# Mutating a nanobody against a putative Methanoregula transcriptional regulator

The site on this putative transcriptional regulator from Methanoregula posed a mixed chemical problem. Nonpolar side chains lay among acidic, basic and hydroxyl groups across helices, strands and loops, so a binder had to cover greasy surface without stranding polar atoms. All structures and binding effects described here were computed rather than measured.

Target sequence: MIEKTIHLFTDKEEEFINLLVRIGTKQTIAKTLVLFARLKTATSYDIEHGADLRQPEVSVAVKYLERKGWIENRESVTPNKGRPIKIWTLKVPFKNILDAISREKQGELKARIEMIGKVRNFA

Starting nanobody: QVQLQESGGGLVQPGGSLRLSCAASGFTEAIKTMGWFRQAPGKEREFVAASRLFDGSTNYADSVKGRFTISTDNAKNTVYLQMNSLNSGDTAVYYCAALVGLYHNIGRPEEYNYWGQGTQVTVSS

Here is the predicted structure of the unmutated complex.
Amino acid sequence: MIEKTIHLFTDKEEEFINLLVRIGTKQTIAKTLVLFARLKTATSYDIEHGADLRQPEVSVAVKYLERKGWIENRESVTPNKGRPIKIWTLKVPFKNILDAISREKQGELKARIEMIGKVRNFA
Amino acid sequence: QVQLQESGGGLVQPGGSLRLSCAASGFTEAIKTMGWFRQAPGKEREFVAASRLFDGSTNYADSVKGRFTISTDNAKNTVYLQMNSLNSGDTAVYYCAALVGLYHNIGRPEEYNYWGQGTQVTVSS
């Protein structure tokens, strides 16, 4: 017996992903972040199937999140055959990631306001 | 690493009941599915039951449906297999298994990442 049901993003999760994208977060990053909020840990295979991303997109997203210090490879899994796989996990509480995104986006807005001011004062 | 330790096996008469336990330790938060498999002498390891920890859904092999119940105690990182109405066809070594991925075929033993050492269940006539 095989269970292949894929748990799609809920309506609330889709709304949140769309909100993140609208404030400037890349869609691949937003989908991956929300998947981690739900699952806490994930393999690249989980991200591919749970966030509906192709592996190159998964690789880019995981590298970005790791560089931000938001996820880490906590433990490798040694399958019966093949190479060890990485298990990615939230390194910090998801709330802290949201706070960091908020600060970054507010800073970008402030910088844009300052640049608009410089444009207005040209001449 | 995840470590799994089964307990609760033994000898039981036909029609009897037995409850197996499997305690997980180590990096248990990575576990998405806990499963039970069994292997009779000279046969391949076969799926018995699994529970997806994410949503609590359960799946059973047809041969045990209605007689076996899988359950979990997440506070103790333990999965149980309640086996009722046992018959000689249930005699086997029962293995606990853990899968760290959510989007896998839970009925295939090769999908599982960690295994216990097994516990013998013998239904004697």

Residues are numbered sequentially along each chain, not by an antibody scheme. Initially, the nanobody's CDR1 loop met target Thr41, Arg74, Glu75 and Ile87, while CDR2 met His7, Arg38 and Leu39. CDR3 reached target Tyr45, Asp46, His49, Gly50 and Val77. Every mutation was made in the nanobody, and each variant was built from and compared with the working design, the best so far.

## 1. Positions 27 and 112

Mutating phenylalanine 27 to arginine and tyrosine 112 to aspartate was computed to be strongly unfavorable. Phe27 in CDR1 had rested against target Arg74, Glu75 and Ile87, whereas Tyr112 in CDR3 had no steady partner. The variant could not be placed reliably. Repulsion from target Arg74 may have contributed.

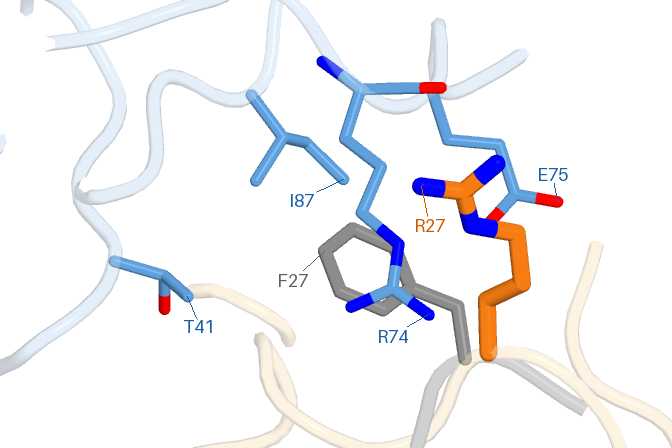
Phenylalanine 27 to arginine, overlaid on the earlier pose near target Arg74 and Ile87, with the old side chain gray, the new one orange and target residues blue. Throughout, dashed lines are the polar contacts of just the one model drawn; the text follows the consensus of the predictions, so the two can differ.

## 2. Positions 27, 54, 55 and 112

A variant combining phenylalanine 27 to methionine, phenylalanine 54 to threonine, aspartate 55 to glutamate and tyrosine 112 to histidine ranked far worse. No dependable binding mode emerged. In CDR2, Phe54 had covered target His7, Arg38 and Leu39, and Asp55 had hydrogen-bonded to His7. Removing two interface rings together was plausibly costly.

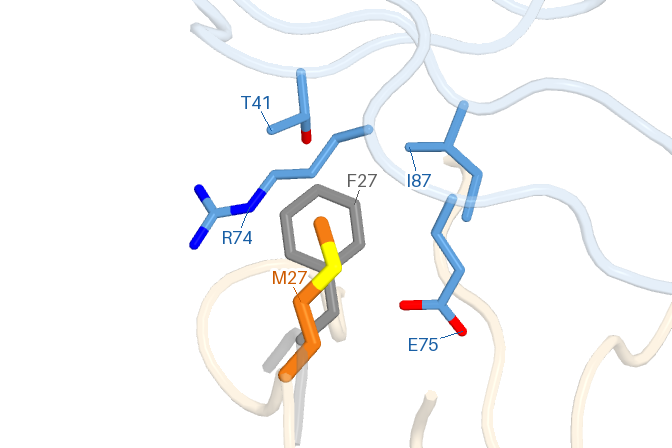
Phenylalanine 27 to methionine beside target Arg74, Glu75 and Ile87.

## 3. Positions 27, 101, 103 and 113

Together, phenylalanine 27 to tryptophan, glycine 101 to serine, tyrosine 103 to phenylalanine and asparagine 113 to alanine were predicted to be helpful. This became the working design.

Trp27 extended the old ring's contacts to target Thr41 and Thr89. In CDR3, Ser101 hydrogen-bonded to target Asp46, which glycine had only grazed. Phe103 gave up tyrosine's hydrogen bond to the target His7 backbone but added Ile6 and Tyr45 to its contacts with Asp46, His49 and Gly50. Ala113 stayed against target Val77. These gains apparently outweighed losses that included binder Glu29's salt bridge to target Arg74.

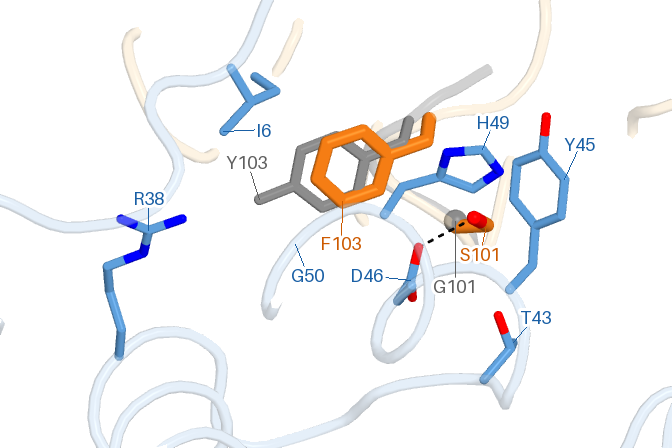
Tyrosine 103 to phenylalanine and glycine 101 to serine among target Ile6, Tyr45, Asp46 and His49.

## 4. Positions 27, 31, 52 and 103

The combination of tryptophan 27 to phenylalanine, isoleucine 31 to leucine, arginine 52 to asparagine and phenylalanine 103 to isoleucine ranked much worse. Ile103 met target Thr5, Ile6 and His49 but left Tyr45, Asp46 and Gly50, suggesting that a branched chain could not span this surface. Asn52 in CDR2 lost target Ile6, Phe27 lost Thr41 and Thr89, and position 31 remained unengaged. The returning salt bridge from binder Glu29 did not compensate.

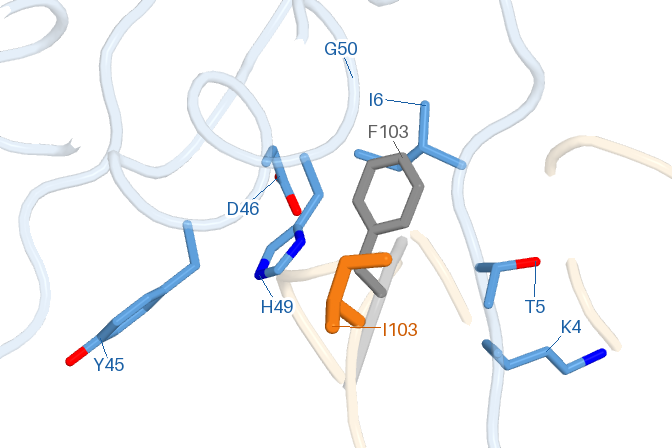
Phenylalanine 103 to isoleucine near target Thr5, Ile6, Tyr45 and His49.

## 5. Positions 52 and 54

Changing arginine 52 to isoleucine and phenylalanine 54 to asparagine was computed to be unfavorable. Position 52 traded target Ile6 for Lys4, and Asn54 made no lasting contact. A small amide probably could not replace a ring lying against target Leu39 and Arg38.

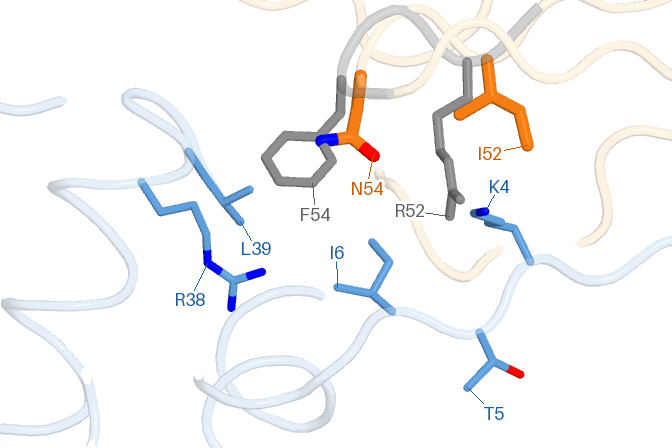
Arginine 52 to isoleucine and phenylalanine 54 to asparagine near target Lys4, Ile6, Arg38 and Leu39.

## 6. Positions 52, 101, 107 and 112

Arginine 52 to proline, serine 101 to glycine, glycine 107 to proline and tyrosine 112 to threonine were jointly predicted to be very harmful. The complex was left uncertain. The mutations removed the arginine that touched target Ile6 and the hydroxyl that bonded to Asp46. Positions 107 and 112 had offered little contact, although the new prolines may have distorted their loops.

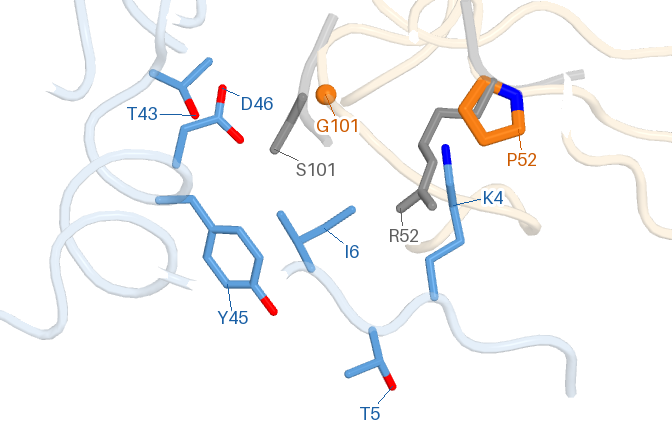
Arginine 52 to proline and serine 101 to glycine, superposed on the earlier pose near target Ile6 and Asp46.

## 7. Positions 102 and 110

With leucine 102 to phenylalanine and glutamate 110 to proline, the variant ranked worse. Phe102 retained the contact with target Leu39 and the backbone hydrogen bond to Asp46, while Pro110 stayed peripheral. However, binder Phe54 lost target Leu39, Arg52 lost Ile6, and Ser101 switched from Asp46 to Thr43. The bulkier ring may have displaced its neighbors.

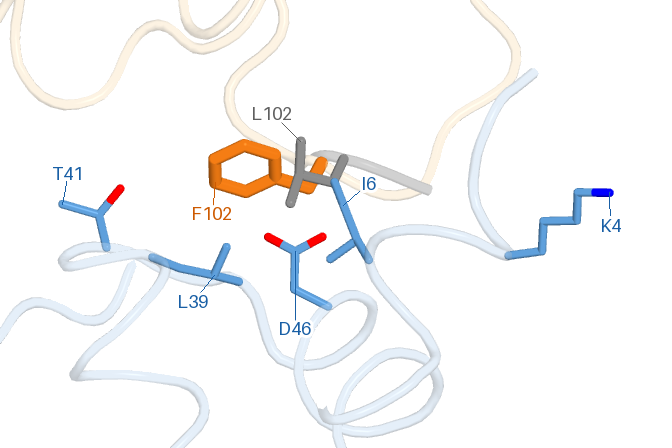
Leucine 102 to phenylalanine beside target Leu39 and Asp46.

## 8. Positions 32, 52, 59 and 114

A strongly unfavorable result was computed for lysine 32 to arginine, arginine 52 to tyrosine, asparagine 59 to aspartate and tyrosine 114 to methionine. No reliable complex was obtained. Lys32 in CDR1 had hydrogen-bonded to target Thr41 and the Leu39 and Thr41 backbones, a geometry that arginine might not reproduce. Methionine also lacked the hydroxyl of Tyr114, which had bonded to target Glu75 while lying against Val77.

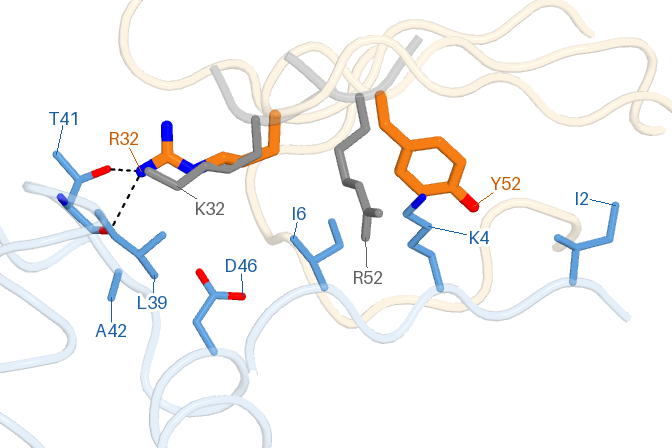
Lysine 32 to arginine and arginine 52 to tyrosine near target Ile6, Leu39 and Thr41.

## 9. Positions 27, 54, 101 and 105

The variant carrying tryptophan 27 to phenylalanine, phenylalanine 54 to tyrosine, serine 101 to phenylalanine and asparagine 105 to aspartate ranked far worse. Its placement was unresolved. Phe101 put a large ring where a hydroxyl had bonded to target Asp46, a likely mismatch. Tyr54 and Asp105 also added polarity or charge at positions that had touched target Leu39 and Met1, respectively.

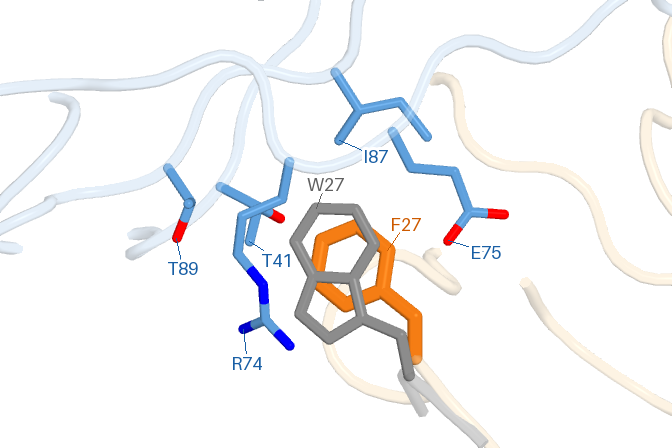
Tryptophan 27 to phenylalanine beside target Thr41, Arg74, Ile87 and Thr89.

## 10. Positions 52 and 103

Pairing arginine 52 to tyrosine with phenylalanine 103 to leucine was predicted to be very harmful. Both original residues had touched target Ile6, and the variant had no trustworthy pose. As with isoleucine earlier, nonpolar character alone seemed insufficient at 103, although position 52 had changed in both cases.

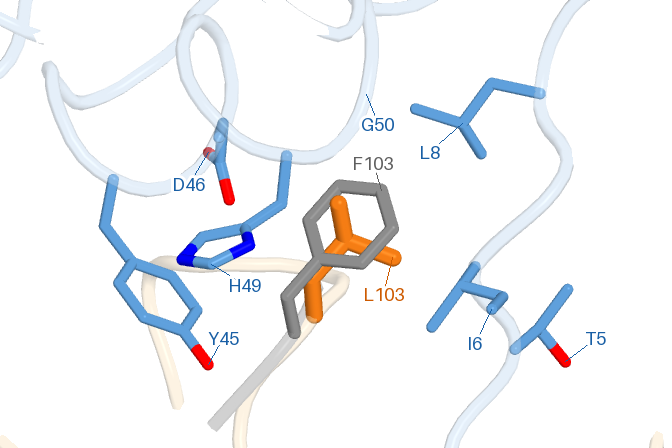
Phenylalanine 103 to leucine among target Ile6, Tyr45, Asp46 and His49.

## 11. Positions 27 and 101

Tryptophan 27 to arginine with serine 101 to glycine ranked much worse. Arg27 kept only target Arg74 from the ring's partners, bringing like charges together. Gly101 merely brushed target Thr43 and Asp46. New hydrogen bonds from binder His104 to target Thr43 and from the Phe103 backbone to Asp46 evidently did not offset these changes.

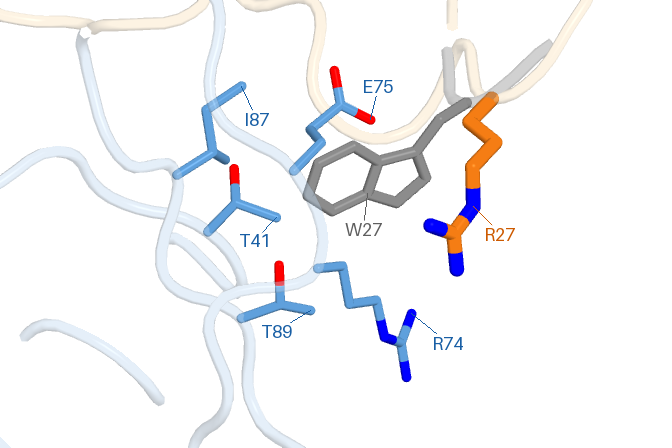
Tryptophan 27 to arginine near target Arg74, Glu75 and Ile87.

## 12. Positions 104 and 105

Mutating histidine 104 to arginine and asparagine 105 to proline was computed to be favorable, and both were carried forward. Arg104 lay against target Tyr45 as histidine had, and the binder's Phe103 backbone gained a hydrogen bond to target Asp46. Pro105 lost target Met1, and Arg52 lost Ile6. Arginine may have suited the aromatic ring, or proline may have steadied CDR3, but the contacts did not settle the cause.

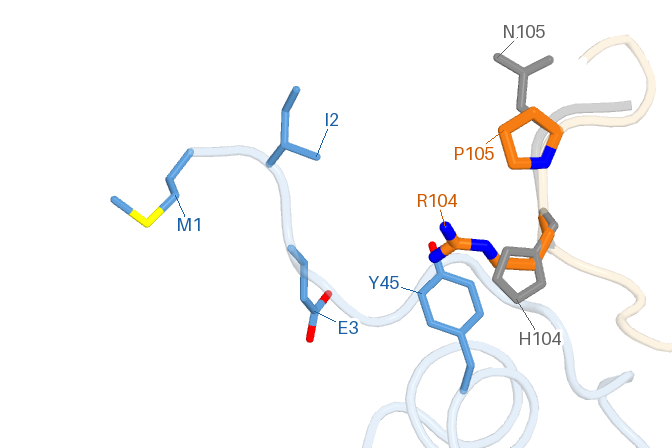
Histidine 104 to arginine and asparagine 105 to proline near target Met1 and Tyr45.

## 13. Positions 29, 32, 54 and 100

Glutamate 29 to glutamine, lysine 32 to proline, phenylalanine 54 to glycine and valine 100 to isoleucine together ranked far worse. The model found no convincing arrangement. Proline could not supply lysine's hydrogen bonds around target Thr41, nor glycine cover Arg38 and Leu39. These losses probably mattered more than enlarging position 100 beside target Ile87 or neutralizing the scarcely engaged position 29.

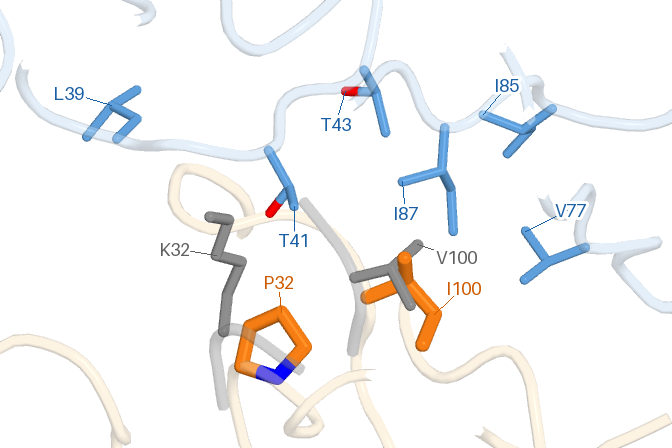
Valine 100 to isoleucine and lysine 32 to proline near target Leu39, Thr41 and Ile87.

## 14. Positions 54, 101, 104 and 111

The prediction was unfavorable for phenylalanine 54 to histidine, serine 101 to aspartate, arginine 104 to histidine and glutamate 111 to aspartate. His54 let go of target Arg38 and Leu39. Asp101 hydrogen-bonded to target Thr43 but sat close to Asp46, probably replacing attraction with repulsion. His104 kept target Tyr45, although binder Phe103 lost it, and Asp111 remained marginal.

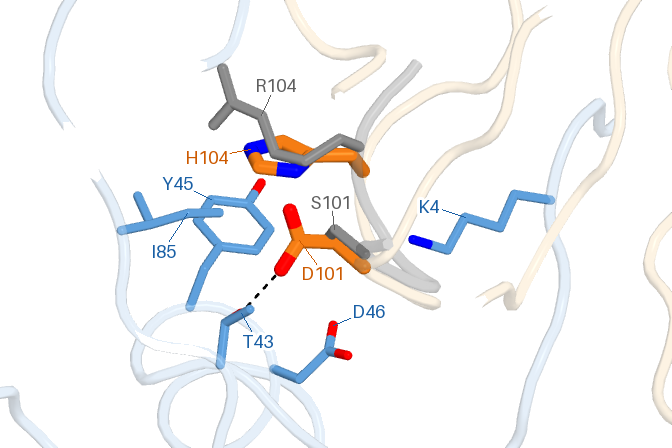
Serine 101 to aspartate and arginine 104 to histidine near target Thr43, Tyr45 and Asp46.

## 15. Positions 27, 59, 109 and 111

Combining tryptophan 27 to phenylalanine, asparagine 59 to arginine, proline 109 to lysine and glutamate 111 to aspartate gave a variant that ranked better. It became the working design.

Phe27 kept all of tryptophan's partners except target Thr89, so the larger ring appeared dispensable. Arg59 in CDR2 reached target Met1, while Lys109 and Asp111 only skimmed Asn80 and Pro79. Binder Arg52 regained target Ile6, and Phe54 added Ile6 and Leu8. Broader CDR2 packing may explain the gain, though no mutation was isolated.

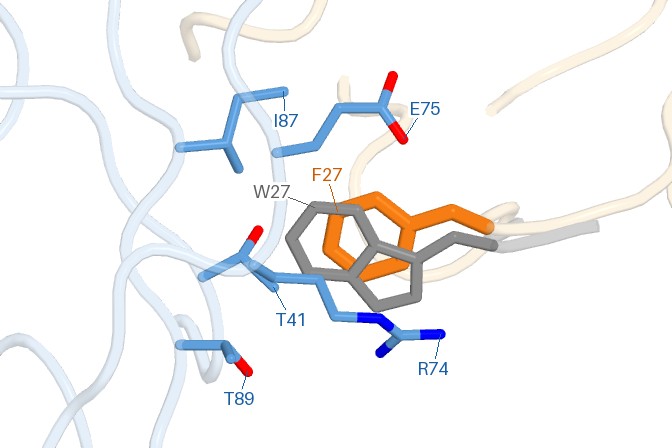
Tryptophan 27 to phenylalanine against target Thr41, Arg74, Glu75 and Ile87.

## 16. Positions 30 and 111

Alanine 30 to serine with aspartate 111 to tyrosine was predicted to be harmful. Ser30 in CDR1 still touched target Ile87, and Tyr111 hardly engaged Pro79. Binder Phe27 lost target Thr41, and Phe54 lost Leu8. A hydroxyl may have suited Ile87 poorly, but the direct contacts explained little.

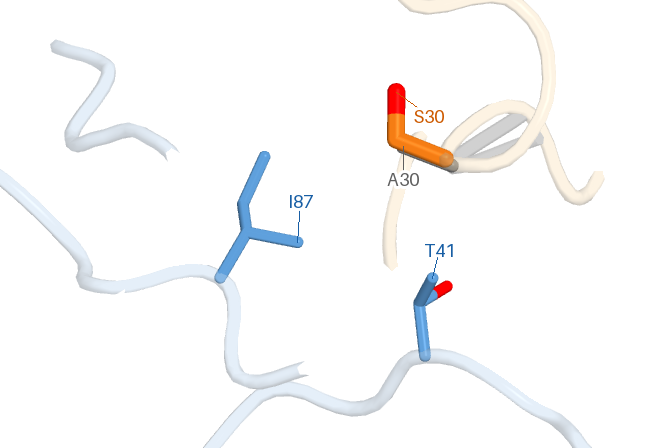
Alanine 30 to serine near target Thr41 and Ile87.

## 17. Positions 55 and 59

Changing aspartate 55 to tyrosine and arginine 59 to leucine was computed to be unfavorable. Leu59 no longer reached target Met1. Tyr55 only grazed target Ile6, Arg38 and Leu39, while neighboring Phe54 lost Ile6, Leu8 and Arg38. The added ring may have crowded the existing one.

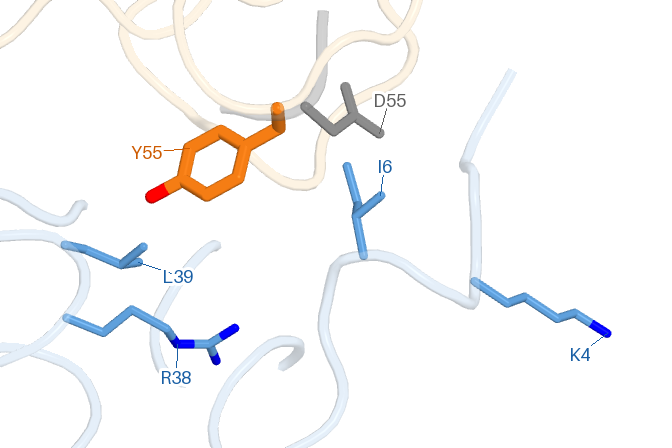
Aspartate 55 to tyrosine near target Ile6, Arg38 and Leu39.

## 18. Positions 101 and 103

Serine 101 to phenylalanine with phenylalanine 103 to arginine ranked far worse. No credible pose remained. Both original residues had hydrogen-bonded to target Asp46, and Phe103 had spanned the surface from Ile6 to Gly50. A possible charge pairing with Asp46 evidently did not make up for losing the hydroxyl and that ring.

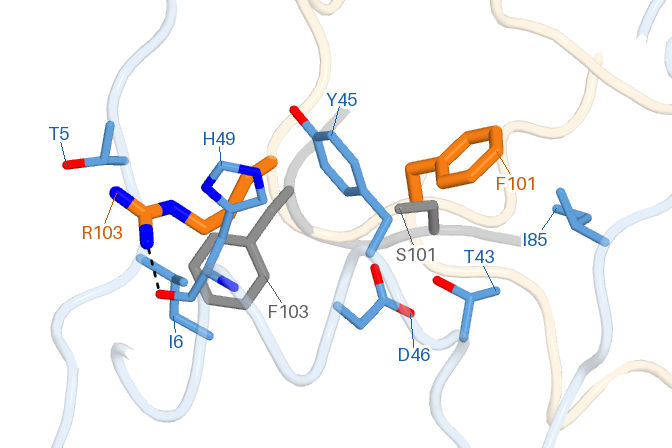
Phenylalanine 103 to arginine and serine 101 to phenylalanine near target Tyr45, Asp46 and His49.

## The resulting design

Variant 15 was the best overall. It ranked far better than the starting nanobody and had a confidently predicted interface.

Final sequence: QVQLQESGGGLVQPGGSLRLSCAASGFTEAIKTMGWFRQAPGKEREFVAASRLFDGSTRYADSVKGRFTISTDNAKNTVYLQMNSLNSGDTAVYYCAALVSLFRPIGRKEDYAYWGQGTQVTVSS

It carried Ser101, Phe103 and Ala113 from variant 3, Arg104 and Pro105 from variant 12, and Arg59, Lys109 and Asp111 from variant 15. Position 27 had returned to phenylalanine.

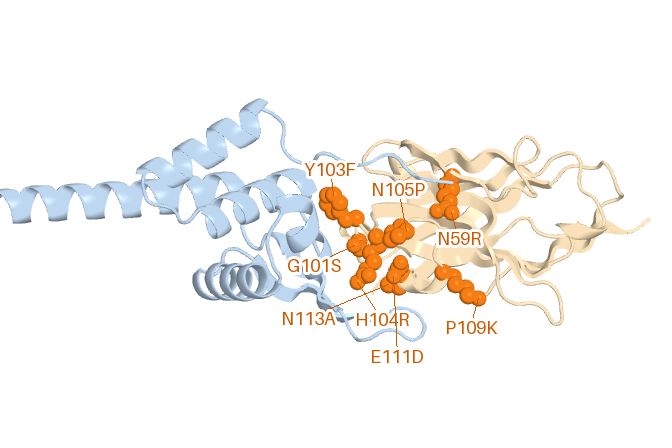
The final complex, with the target pale blue, the binder pale orange and side chains that differ from the start as orange spheres.

## What the predictions favored

Because mutations came in groups, these preferences are inferences. The predictions favored aromatic binder residues at three places: phenylalanine or tryptophan at 27 against target Arg74, Glu75 and Ile87; phenylalanine at 54 against Arg38 and Leu39; and phenylalanine at 103 across Ile6, Tyr45, His49 and Gly50.

Target Asp46 was best served by a small, neutral hydrogen-bond donor at binder position 101 and the backbones of Leu102 and Phe103. The best design also kept Lys32 bonded to target Thr41, Tyr114 bonded to Glu75, and small nonpolar residues at 30 and 100 against Ile87. Its arginines at 52, 59 and 104 lay against target Ile6, Met1 and Tyr45, respectively.

The predictions argued against removing the three rings, placing positive charge beside target Arg74 or negative charge beside Asp46, and adding bulk at binder positions 55, 101 or 102.